Interviewer: How does the starting nanobody sit on its target, a bacterial PTS EIIA type-4 domain-containing protein?

Target: MYDEQRRSPLVSGSRIFEERQGVNVEILAVLITHGDLACSLARVSEKLVAPQTNLHYFSTQVLSSEEIIREINEEIGKINPGKILIFVDLMGSNCWIIGNKLKHEHPERTTVISGVNVPMVISYLINYTRLEWDALLEKIVADAKKGIVVR

Starting nanobody: QVQLVESGGGLVQPGGSLRLSCAASGSFSLRIVRGWYRQAPGKQRELVAHITYRGKTNYADSVKGRFTISRDNAKNTVYLQMNSLKPEDTAVYYCNEAYYTGSPNNPTILSEYQSWGQGTQVTVSS

Predicted structure:
């Protein structure tokens, strides 16, 4: 965090951090994967970036598709997010189908991204408070790909 | 690994009150439950209370009406307000976080997906 107090206190519009997602959530961010992957991605990413995030994670081994969708829709009803971001492990899988069912139900505000990896989630956590939606999506996909290197 | 740090334990007279706090290093989430267990000398660790992300609470019968669990998601902290304390409440109190399945009203804790704090001593003695 940079020092906001160095600017003149009389300057209207001086540095106001964008409100973090956890206070009045604009983005509902969800990981849906097979096995323990969603939880592990959230835990690793929080350790590498910041310990207090608002990532929700689901395993298709723990809950049925219908239960996952119901839990997410209940949260949508409570917080009324402006955007819904769904990370899934594998395009074409059951997790992908769950994400697309949610997009069908909330088409104007839902984005589903497959192939989730650690660089993607880290990029989201760094940038969701800094970038507008379209720029955010472009950045997290670019960083996910950039994080894959062959030597 | 989520780190859980308890505070607020101590010595108190019967009838007194204490408030325990547990700060977590990881975010609260829809399928996570956080709470408090206690273990008296020579006894098994027992659930005291737990709370879900959405605020659904569950209490051991022995503490209902006297203890209140709450959470502050912005601070990533859960609290246990303990009122009308009795000598039987003397124990080490452990903060816990676990993944659960089933209904928030009757959660099934997945023991292989738990984290524990180091514990804080509560002693109720005249």

Designer: Numbering each chain sequentially, CDR1 lies along the target's H56–F58 strand. In CDR2, Y53 and R54 meet an acidic helix bearing E71, E74 and E75. CDR3 covers target Y57 and the V62 loop, while its E97 pairs with target R43. These structures, and every rise, fall or lack of change in binding, are computed estimates rather than measurements.

Interviewer: What do G26R and Y99E do to the nanobody?

Designer: Predicted affinity is far lower. G26 in CDR1 only grazes the target, but Y99 in CDR3 rests against target Y57 and V62, where glutamate probably makes a poor replacement for an aromatic ring. The mutant has no reliable pose, and the added arginine could also contribute.

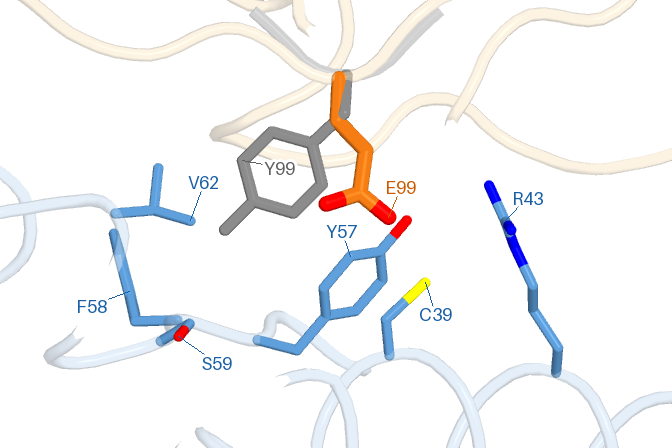
Y99E near target Y57 and V62, with the old side chain gray, the new one orange and target residues blue. In every panel, a dashed line is a polar contact in that particular model; the discussion ignores those that don't recur across predictions.

Interviewer: What about S27N with F28L, in CDR1?

Designer: That ranks far worse than the start. S27 hydrogen-bonds to target E46 and T53, while F28 just brushes H56. The larger asparagine may not fit serine's bonding geometry, though the new contacts are too uncertain to tell.

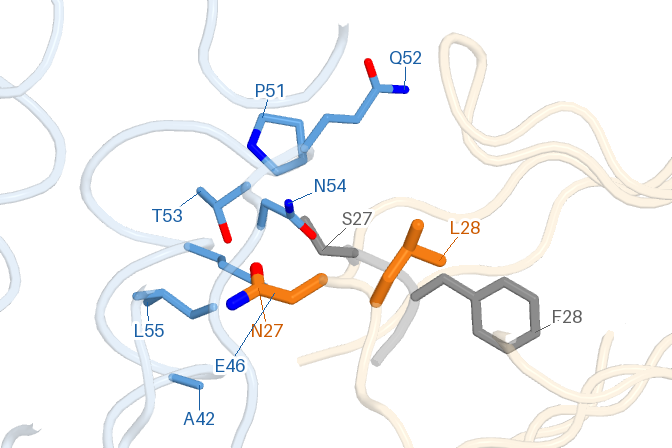
S27N and F28L overlaid on the earlier pose, near target E46 and T53.

Interviewer: And I32L together with Y99E?

Designer: Predicted binding is much weaker. I32 in CDR1 and Y99 both lean on target Y57, so reshaping one and charging the other may undermine their shared packing. No dependable pose emerges, and the start remains the best design so far.

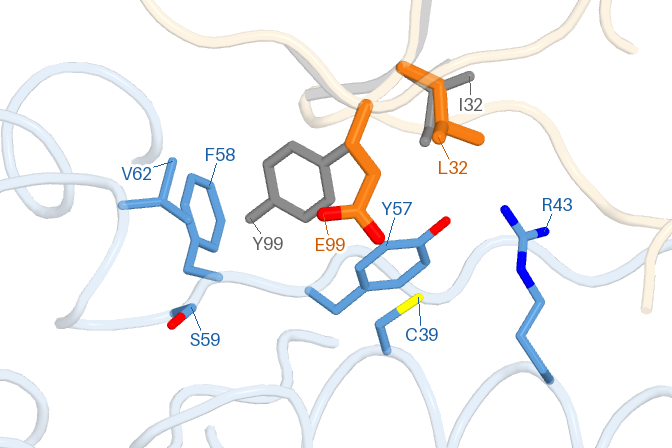
I32L and Y99E overlaid on the earlier pose, near target Y57 and V62.

Interviewer: How do T101L and S111P fare in CDR3?

Designer: The calculation strongly disfavors them. T101 hydrogen-bonds to the backbone of target V62, whereas S111 has no lasting contact. Leucine adds bulk and proline restricts the backbone, so either might distort the loop, but the mutant's placement is unresolved.

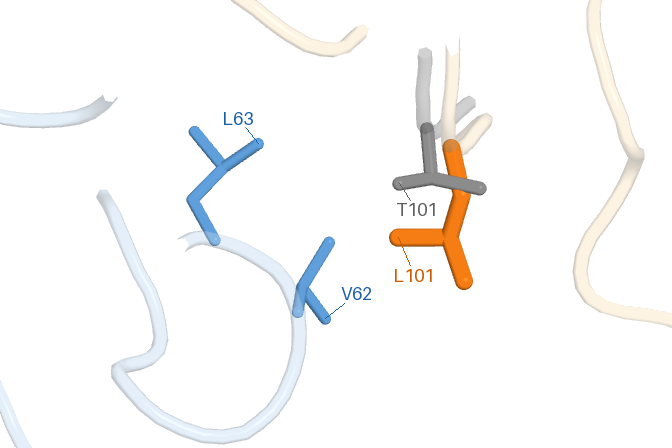
T101L overlaid on the earlier pose, near target V62 and L63.

Interviewer: What about T101V with L110V, in the same loop?

Designer: Predicted affinity is far higher, making this the best design so far, and both substitutions carry forward. V101 gives up threonine's hydrogen bond and only skims target V62 and L63, while V110 keeps leucine's contact with V62.

Elsewhere, binder L30 gains packing against target E71, R54 gains a salt bridge to it, and E97 hydrogen-bonds to target Y57, although Y53 loses its bond to E75. Compact valines may let the whole nanobody settle differently, but neither can be credited alone.

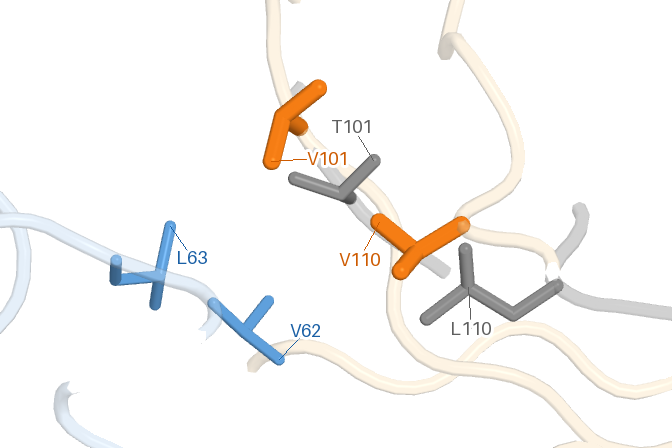
T101V and L110V beside target V62 and L63.

Interviewer: From there, what do Y99N and Y100H do?

Designer: The mutant ranks far worse than the double-valine design and cannot be placed reliably. In CDR3, Y100 hardly reaches target L63, so losing the Y99 ring against target Y57 and V62 seems the likelier cause.

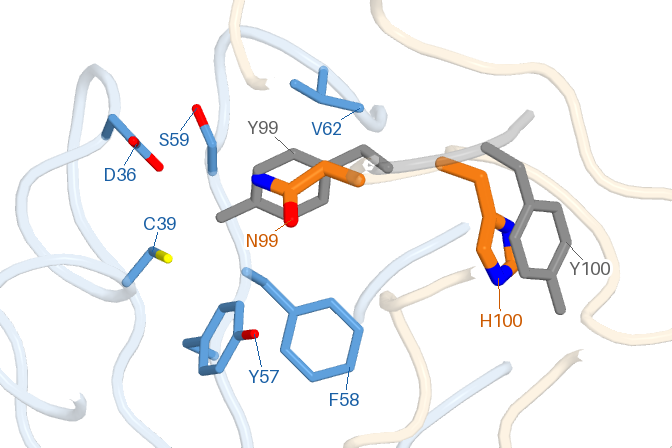
Y99N and Y100H overlaid on the earlier pose, near target Y57 and V62.

Interviewer: And R31Y in CDR1 with Y53R in CDR2?

Designer: They make predicted binding much weaker. R31 lies against target F58 and L63 and forms a salt bridge with E71, which tyrosine cannot reproduce. Y53R also removes a ring from beside target H56. Either loss could matter, but there is no trustworthy pose to inspect.

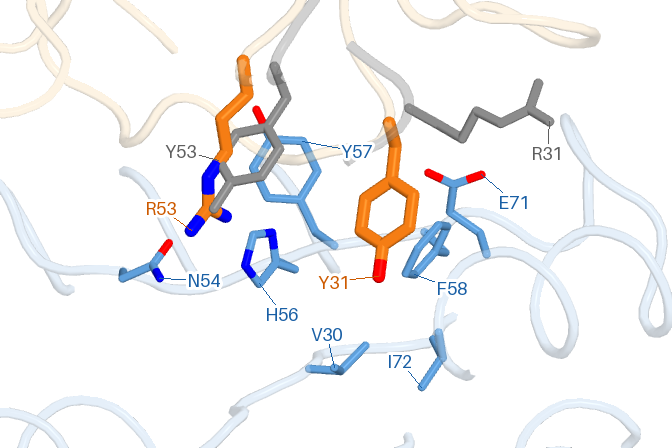
R31Y and Y53R overlaid on the earlier pose, near target H56, F58 and E71.

Interviewer: What happens with S29G and L30K in CDR1?

Designer: This pair is heavily disfavored by the calculation. S29 hydrogen-bonds to the backbone of target Y57, and L30 nestles between H56 and F58 on the target's strand and E71 and E75 on its helix. With the new pose uncertain, I can only infer that glycine loosens the loop, or that lysine's charge is costly to bury despite the nearby acids.

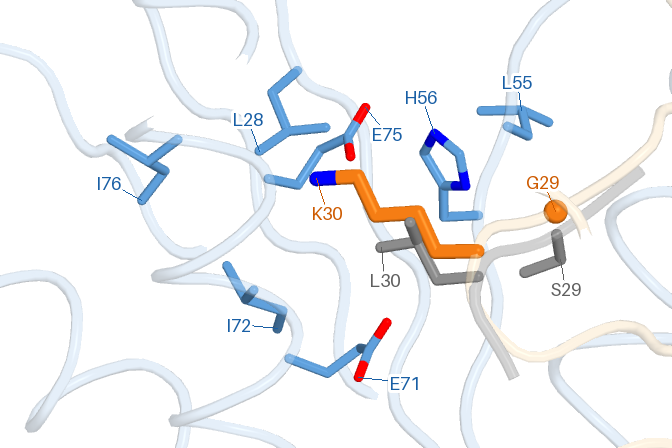
S29G and L30K overlaid on the earlier pose, near target H56, E71 and E75.

Interviewer: How about R54V in CDR2 with E97Y in CDR3?

Designer: Computed affinity is much lower, with no settled pose. R54 forms salt bridges with target E71, E74 and E75, and E97 with target R43. Neutral replacements forfeit those pairings, which presumably outweighs any relief of the repulsion between R54 and target K78.

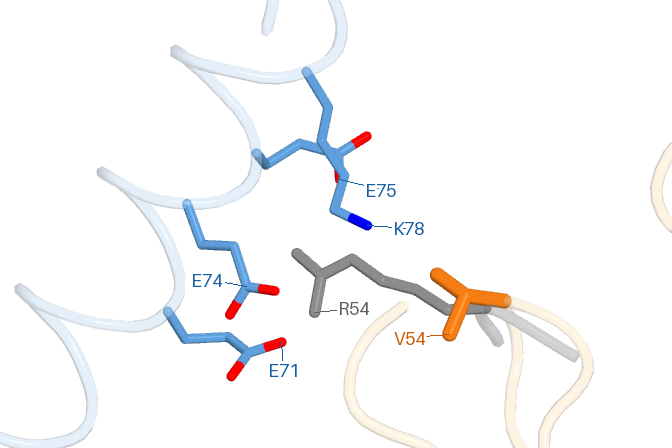
R54V overlaid on the earlier pose, near target E71, E74, E75 and K78.

Interviewer: And the CDR1 substitutions S29T and I32T?

Designer: Together they rank far worse. Both original residues press against target Y57. Threonine keeps a hydroxyl at 29 but adds a methyl group that may crowd the strand, while at 32 it offers less hydrophobic surface. The mutant's own contacts remain uncertain.

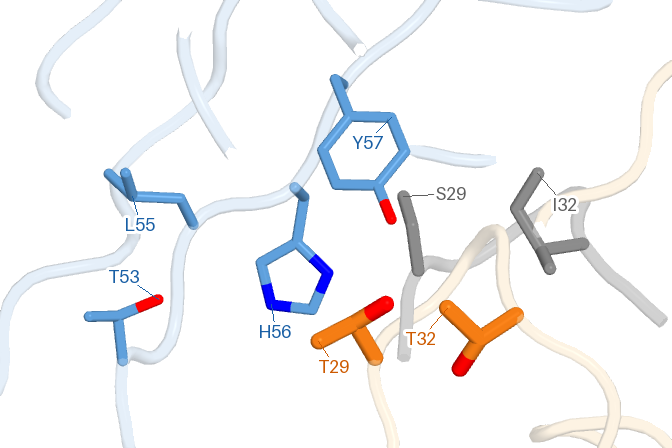
S29T and I32T near target H56 and Y57.

Interviewer: What comes of L30M with Y113F?

Designer: Predicted binding is stronger, and both join the valines in the best design so far. In CDR1, M30 keeps leucine's contacts and also reaches target I72, suggesting that a longer, flexible, nonpolar chain suits the gap between strand and helix.

In CDR3, F113 lacks tyrosine's hydroxyl, stays against target G35, D36 and V62, and adds Q61. Binder Y53 also regains its hydrogen bond to target E75. Either substitution, or both, could account for the gain.

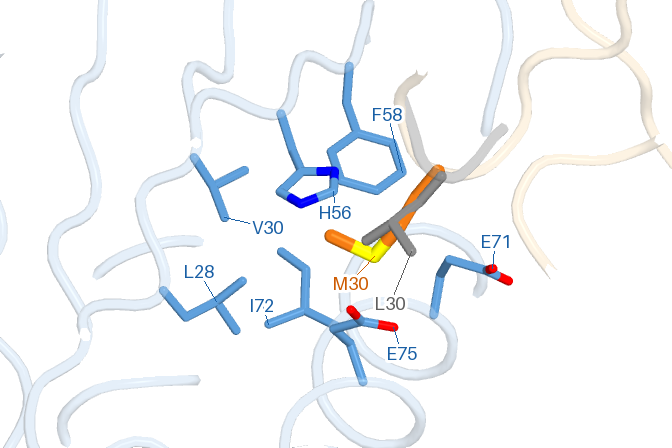
L30M among target H56, F58, I72 and E75.

Interviewer: On that background, what about S29G and Y99T?

Designer: Modelled affinity is far lower. G29 loses serine's hydrogen bond and scarcely meets target Y57, while T99 leaves Y57 and only brushes V62. Binder M30 also loses its backbone bond to target H56 and its contact with I72, and V110 comes away from V62. Positions 29 and 99 may therefore help seat other parts of the interface.

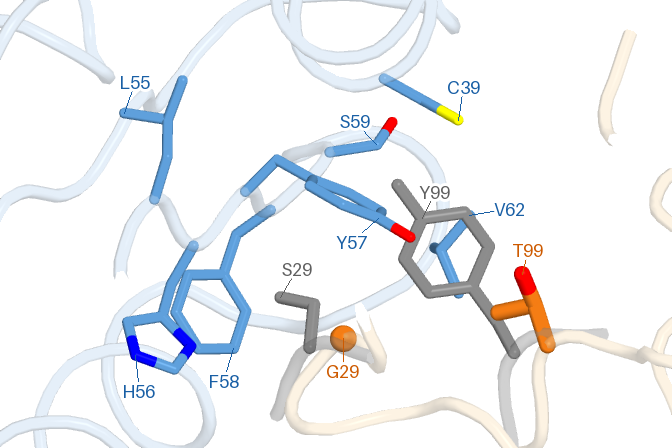
S29G and Y99T near target H56, Y57 and V62.

Interviewer: What do M30Q and R31N do?

Designer: The calculation disfavors them by a wide margin and finds no convincing pose. Glutamine is about as long as methionine but would bring a polar amide toward target F58 and I72. Asparagine lacks arginine's reach and charge for target E71. Both plausibly loosen CDR1's fit.

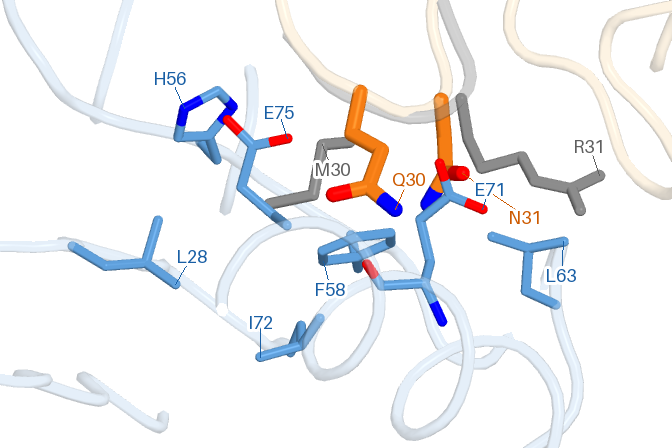
M30Q and R31N overlaid on the earlier pose, near target F58, E71 and I72.

Interviewer: And S27L with Y99L?

Designer: That mutant ranks far worse, and its placement is unclear. In the best design so far, S27 bonds through its backbone to target R43 and E46, and also to the backbone of T53. Leucine may crowd that polar site, while at 99 it may not match a flat ring against target Y57.

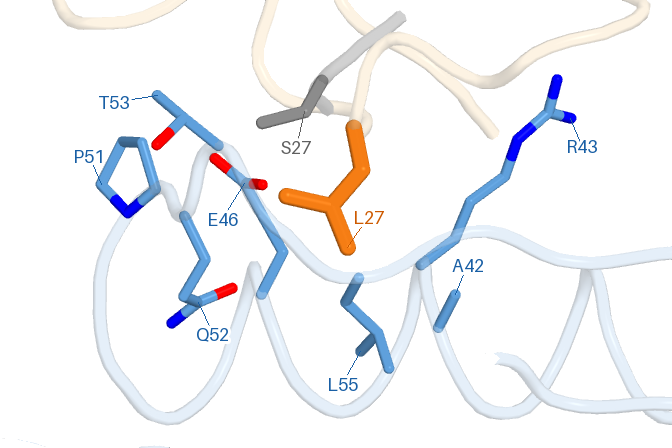
S27L near target R43, E46 and T53.

Interviewer: How about Y99V and E112T in CDR3?

Designer: Expected binding is much weaker, so neither is kept. E112 only grazes target Q61, which points toward valine being too short to span target Y57 and V62 as Y99 does. Without a credible pose, that remains an inference.

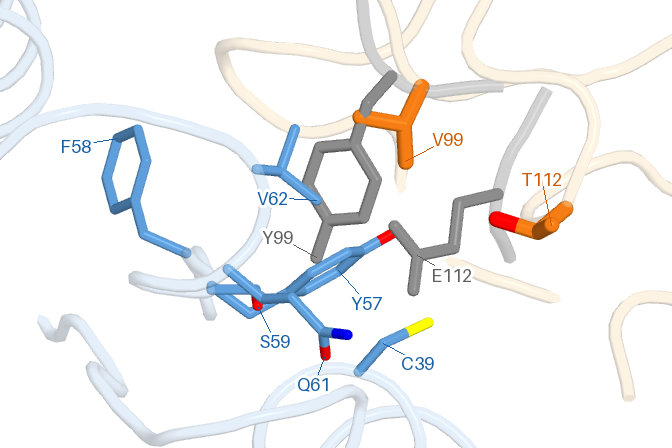
Y99V and E112T near target Y57, Q61 and V62.

Interviewer: Which design is best overall?

Designer: The one carrying L30M, T101V, L110V and Y113F. It ranks far better than the start, and its interface is predicted with confidence.

Its sequence is: QVQLVESGGGLVQPGGSLRLSCAASGSFSMRIVRGWYRQAPGKQRELVAHITYRGKTNYADSVKGRFTISRDNAKNTVYLQMNSLKPEDTAVYYCNEAYYVGSPNNPTIVSEFQSWGQGTQVTVSS

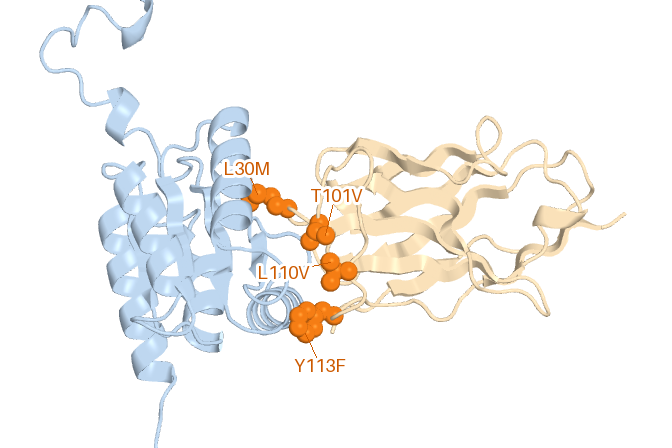
The final complex, with the target pale blue, the binder pale orange and side chains that differ from the start as orange spheres.

Interviewer: What does this target want from a binder?

Designer: The predictions favor close packing along its H56–F58 strand and V62 loop, with complementary charge at its acidic helix. On the binder, that means small serines at 27 and 29, a flexible nonpolar methionine at 30, isoleucine at 32 and tyrosine at 99. Arginines at 31 and 54 pair with the helix's glutamates, supported by Y53. Around target V62, the favored combination is compact valines at 101 and 110 with phenylalanine at 113.

The calculations argue against replacing the ring at 99 with an acidic, small polar or aliphatic side chain, making 30 polar or charged, resizing the serines, or removing the salt-bridging arginines. Because every substitution comes with a partner, each single-position preference is an inference, with Y99 the most consistently supported.